Client: The target is a DUF1330 domain-containing protein from Alphaproteobacteria: MPKGYWVAHIDVEDTERYKDYIAANAAPFAEYGARFLVRGGRKEVREGQMRSRTVVIEFKDFETAKACYDSVAYQDAKALRDPVSAGDMEIIEGYGG

The starting antibody Fv, numbered sequentially along each chain, is: VH: QVQLQESGPGLVKPSETLSLTCTVSGFSISKNYWHWVRQAPGKGLEWLGVIGPRGDTYYNTPFTSRLTISVDTSKNQFSLKLSSVTAADTAVYYCARMYGAALDHWGQGTLVTVSS VL: EIVLTQSPDFQSVTPKEKVTITCRASQSVSNNLHWYQQKPDQSPKLLIKHISTLESGIPSRFSGSGSGTDFTLTINSLEAEDAATYYCQQNRKFTATFGQGTKLEIK

Predicted starting complex, target first:
């Protein structure tokens, strides 16, 4: 069964307030089995333009990745980061092959 | 269903302190950001400030010397104090919840008149 | 400071027609641009959040679009109950600002 992924590119505009989001997202991430593969690691942009921070999170499957995002607990956490960050985020199915 | 309700005196004398309280029901005040916004008669919306889940405050620049926003988590309330008021502070005062950067729930508003 | 400038300030409109209101930001606000409706003697009501997402219970004739600094609220097939003042608002870095408002009246 292909894994599900969150792929996000984010500018964090207030690092102290962003910690409120990090604290709040721990519970839904644990509940839905989120596993960080990339968490703001060193990167080099080779083509195009990218926001400064990249996050890749793995879930059991696509439906689990969606369920985490749509959960009340995660949406409450997201509400804390929205004022202090700008980003693009997608939920995408992994390649099985 | 989140509900917000402003309360406080509708008449305040010049040079005194305007004091309002917003009572929140249906949502824990410690889980989000809470704003005060006002609207002078016939005018647009003017943001006053915000208080966050940890009690941090951010005030609109013209008000930084006169405005205090505070929270009482035991009563699920947050409050506004605006000192040294003048007739220019006459307005309808709204409290609002910020959820995902949008102000998704607003109180009904309370008119505060500053007059001798 | 981010300044939001709405256009027009006032518009007299005919029922069932399409209405467009614009909001221009003095610098990029990313997707933190929201639209509110305020009817006379009422509190503002959130219509659209994050540029284009309709708030629950808002009729589908309302839509939002734009990016960066230029944003649009569209009302398809205007109804009489849509007579109100409309505000755009941004909320990045907790420095919330509102546009000056656009008043719609029904002819």

Consultant: All structures and binding outcomes here are computed predictions, not laboratory measurements.

Client: What does heavy M98E do?

Consultant: This mutant ranks higher and becomes the reference, the design that receives subsequent edits. In CDR-H3, methionine lies against target P83, whereas glutamate forms a salt bridge with target R17. Heavy Y33 also gains a hydrogen bond to that arginine. Pairing its positive charge probably outweighs the lost nonpolar contact.

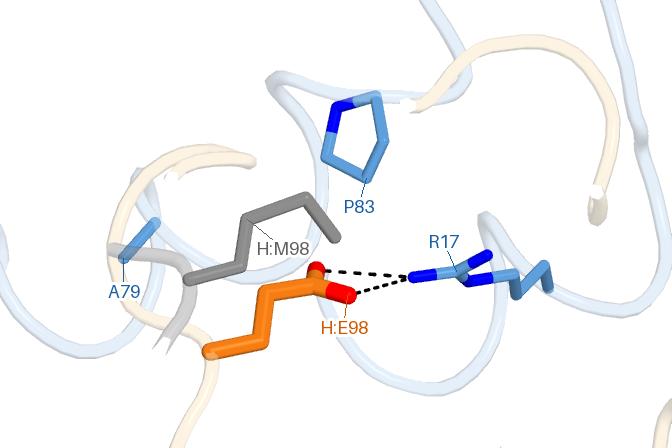
Heavy M98E near target R17, A79 and P83, with the old side chain gray, the new one orange and target residues blue. The close-ups each come from a single predicted structure, whose polar contacts are dashed; only those that persist from model to model count as bonds in the text.

Client: And light F94G, in CDR-L3?

Consultant: Computed binding goes up, so the edit stays. Phenylalanine rests on target D14 and R17, while glycine only grazes target R17, P83 and V84. Hydrogen bonds appear from heavy Y58 to target D14 and from light N32 to the backbone of target D82. Removing the ring may let its neighbours settle closer.

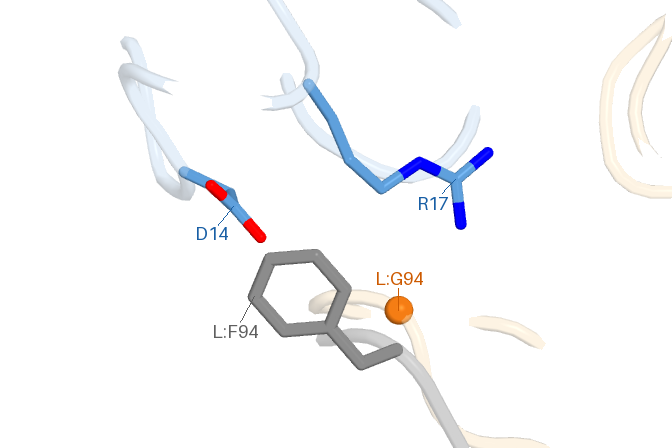
Light F94G beside target D14 and R17.

Client: How does heavy Y33Q/G100L fare?

Consultant: It ranks far worse than the reference. There, the CDR-H1 tyrosine lies against target R17, D20 and L80 and hydrogen-bonds to D20, while the CDR-H3 glycine skims target A79 and D82. The mutant cannot be placed reliably, so its contacts offer no explanation, and neither edit can be blamed alone.

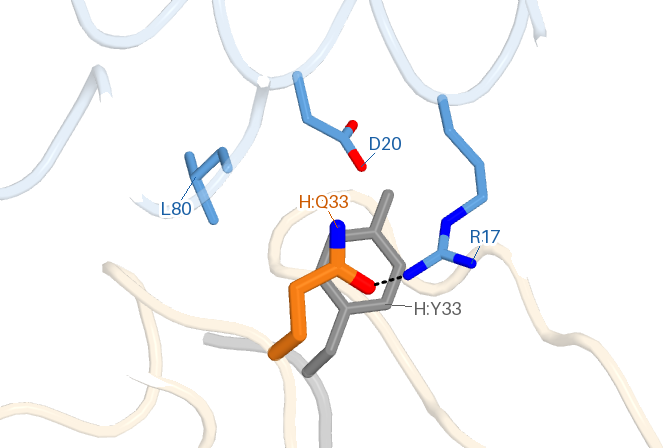
Heavy Y33Q with target R17, D20 and L80.

Client: What about heavy E98D/G100K?

Consultant: That pair ranks lower. Aspartate keeps the charge but loses the salt bridge to target R17, perhaps because it is shorter. Lysine hydrogen-bonds to target Q75 and leans on target A79 and D82, but heavy Y99 lets go of target D76. The effects of the two edits cannot be separated.

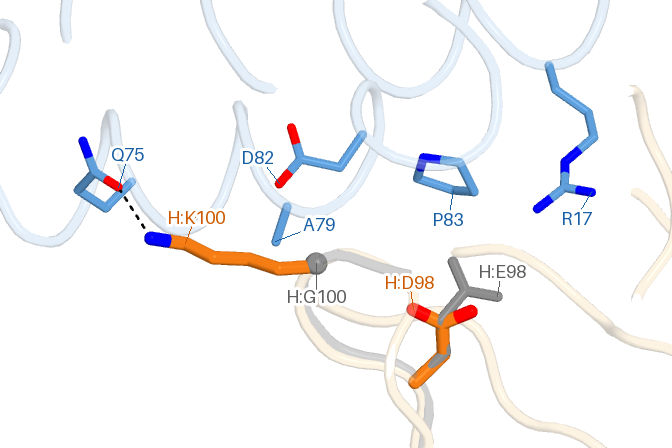
Heavy E98D/G100K among target R17, Q75, A79, D82 and P83.

Client: And heavy D56S/Y58K, in CDR-H2?

Consultant: This mutant ranks better and is the new reference. The aspartate sits near the like charge of target D20, whereas serine makes no lasting contact. Lysine replaces tyrosine's hydrogen bond to target D14 with a salt bridge, giving up contact with target R17. Both edits plausibly suit this acidic patch, though neither is tested alone.

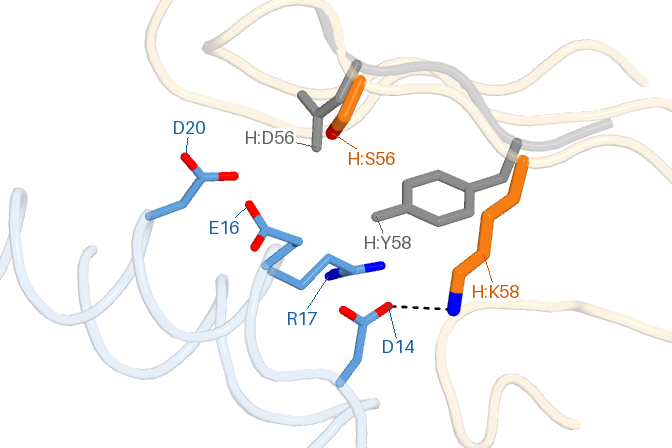
Heavy D56S/Y58K near target D14, E16, R17 and D20.

Client: What happens with heavy R54W/Y99W?

Consultant: Computed binding goes down. In CDR-H2, tryptophan still touches target D20 but lacks arginine's salt bridge to it and hydrogen bond to the backbone of target E16. In CDR-H3, the other tryptophan keeps the hydrogen bond to target D76, while its packing shifts from that residue to target Q75. Either edit could be responsible.

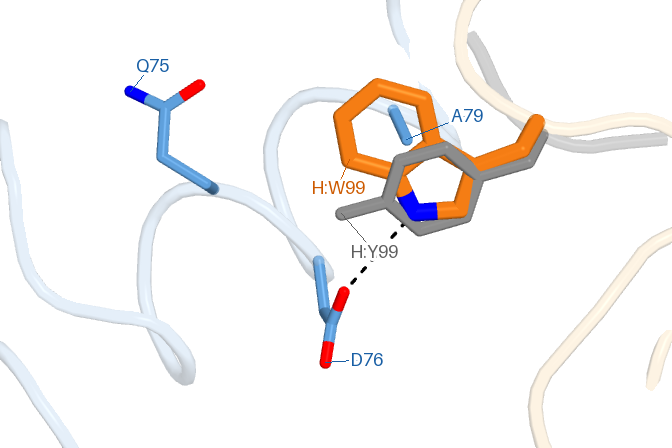
Heavy Y99W beside target Q75, D76 and A79.

Client: What does heavy Y99N give?

Consultant: It ranks worse. Tyrosine hydrogen-bonds to target D76 and covers both that residue and target A79, while asparagine merely brushes the alanine. It seems too small to span this stretch of helix.

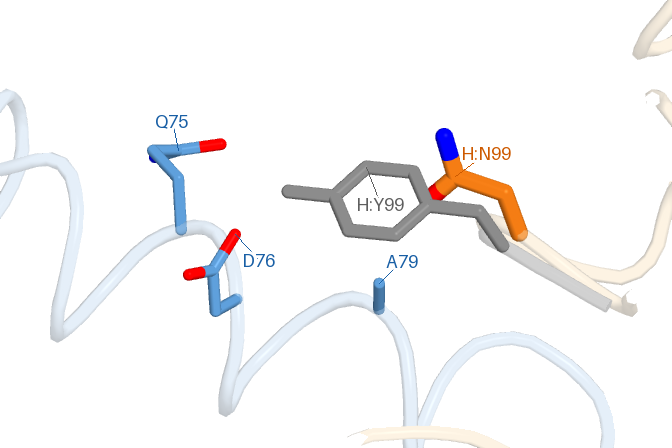
Heavy Y99N with target Q75, D76 and A79.

Client: And heavy R54T?

Consultant: The ranking is about the same, so the reference stands. Threonine gives up arginine's bonds to target E16 and D20 and hardly reaches the latter. Those bonds may be worth little, as often happens where water competes for them.

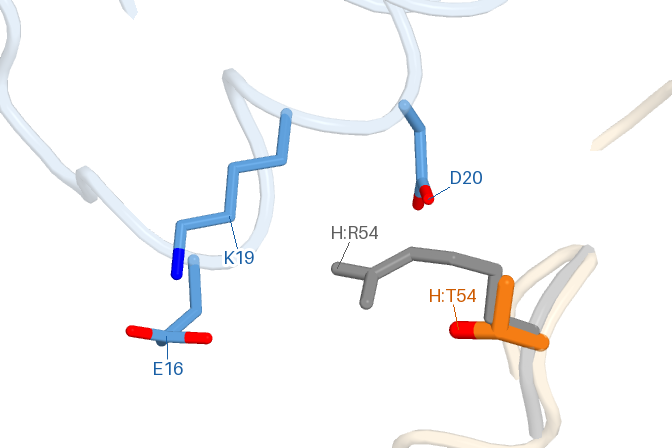
Heavy R54T near target E16, K19 and D20.

Client: How about heavy R54P?

Consultant: Computed binding is essentially unchanged. Proline also loses those bonds and only skims target D20. The loop apparently tolerates its constrained backbone.

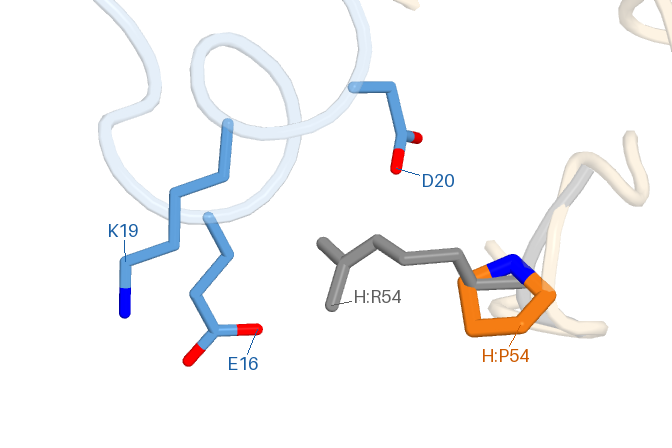
Heavy R54P beside target E16, K19 and D20.

Client: Where does heavy Y99K land?

Consultant: It ranks far lower. Lysine forms a salt bridge with target D76 but loses the ring's packing against target D76 and A79. As with asparagine, the missing aromatic surface is a likely cause, though the contacts do not explain why this drop is larger.

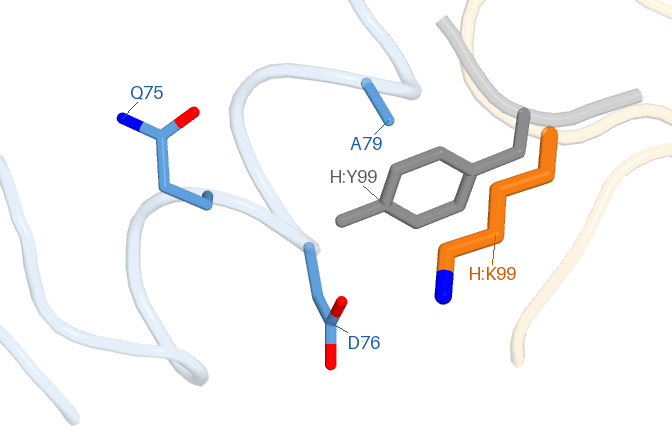
Heavy Y99K near target Q75, D76 and A79.

Client: What about heavy E98V?

Consultant: Computed binding goes down sharply. Valine cannot pair with target R17 and makes only glancing contact with target P83. Heavy A101 also leaves that proline, and light N32 loses its hydrogen bond to target D82. The glutamate may help seat the surrounding loops.

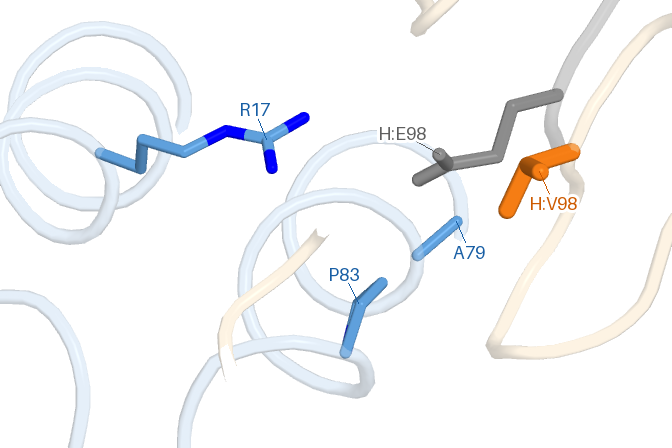
Heavy E98V with target R17, A79 and P83.

Client: And heavy Y33F/light R92K?

Consultant: This mutant ranks about level with the reference and is not kept. Phenylalanine lacks tyrosine's hydrogen bond to target D20 but rests against target R17, D20 and L80, suggesting the ring matters more than the hydroxyl. In CDR-L3, lysine preserves arginine's salt bridge with target E13.

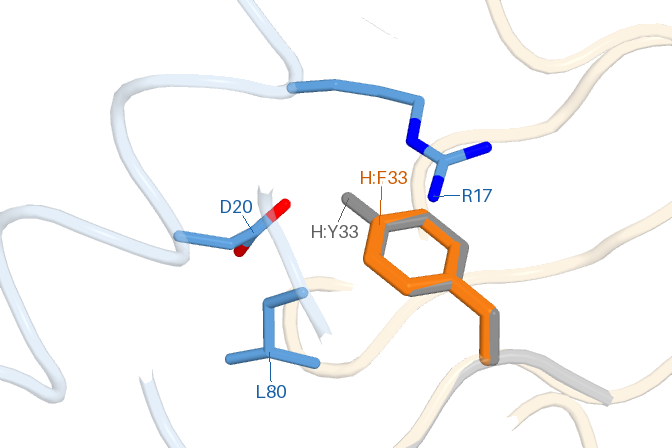
Heavy Y33F beside target R17, D20 and L80.

Client: What does heavy R54H do?

Consultant: The ranking hardly moves, and arginine stays. Histidine offers a hydrogen bond to target D20 in place of the salt bridge. Together with threonine and proline, it suggests this position contributes little.

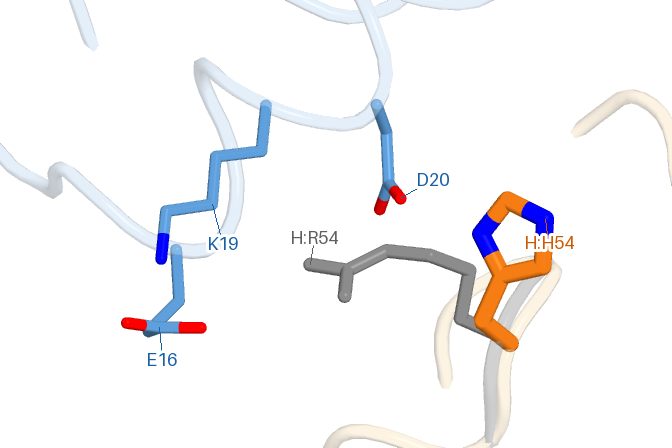
Heavy R54H with target E16, K19 and D20.

Client: How does heavy G100F fare?

Consultant: It ranks higher and becomes the reference. Where glycine scarcely meets the target, phenylalanine lies across target Q75, K78, A79 and D82. Heavy P53 gains contact with target L80, and light H50 replaces light N32 as a hydrogen-bond partner of target D82. The ring probably fills vacant space along the helix, where even charged residues offer nonpolar stems to pack against.

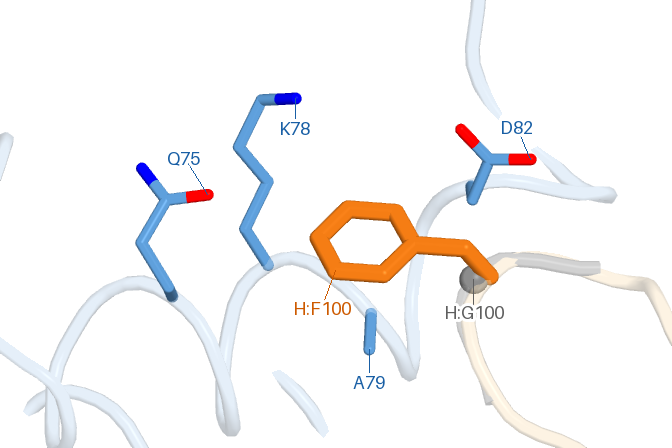
Heavy G100F near target Q75, K78, A79 and D82.

Client: And light N91L/G94I?

Consultant: Computed binding goes down. Leucine rests on target P83 and isoleucine on target R17, where the old residues make only faint contact, but heavy K58 loses its salt bridge with target D14. Bulk at light 94 may disturb that neighbour, consistent with the phenylalanine result, although the leucine could also contribute.

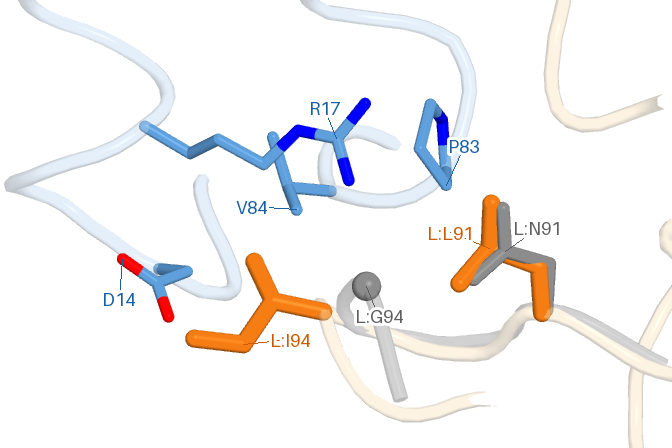
Light N91L/G94I among target D14, R17, P83 and V84.

Client: What happens with heavy E98Y?

Consultant: It ranks far worse. The edit removes the charge that pairs with target R17, and the prediction gives no trustworthy arrangement for the mutant, so any crowding by the ring remains a guess.

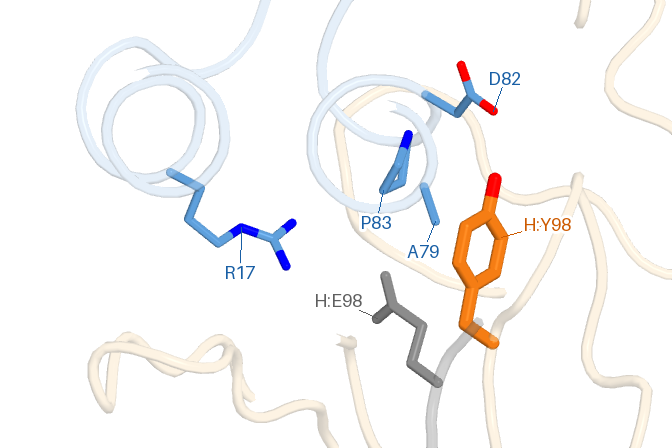
Heavy E98Y with target R17, A79, D82 and P83.

Client: Which design ranks best overall?

Consultant: The one carrying heavy D56S/Y58K/M98E/G100F and light F94G, which ranks far higher than the start and has a confidently predicted interface. Its sequence is: VH: QVQLQESGPGLVKPSETLSLTCTVSGFSISKNYWHWVRQAPGKGLEWLGVIGPRGSTKYNTPFTSRLTISVDTSKNQFSLKLSSVTAADTAVYYCAREYFAALDHWGQGTLVTVSS VL: EIVLTQSPDFQSVTPKEKVTITCRASQSVSNNLHWYQQKPDQSPKLLIKHISTLESGIPSRFSGSGSGTDFTLTINSLEAEDAATYYCQQNRKGTATFGQGTKLEIK

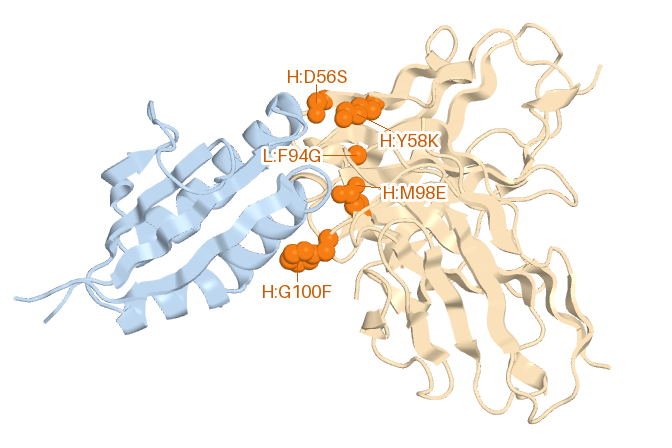
The whole final complex, with the target pale blue, the binder pale orange and side chains that differ from the start as orange spheres.

Client: So what does this target want from a binder?

Consultant: The predictions favor an interface centred on CDR-H3: glutamate at heavy 98 to pair with target R17, tyrosine at heavy 99 over target D76 and A79, and phenylalanine at heavy 100 along the same helix. Around these, they favor keeping an aromatic ring at heavy 33, serine at heavy 56 together with lysine at heavy 58 near target D20 and D14, and glycine at light 94. Heavy 54 accepts several kinds of side chain.

They argue against uncharged residues at heavy 98, asparagine or lysine in place of the heavy 99 ring, and probably bulk at light 94. An added salt bridge is not expected to help in every setting, since the packing it replaces can be worth more.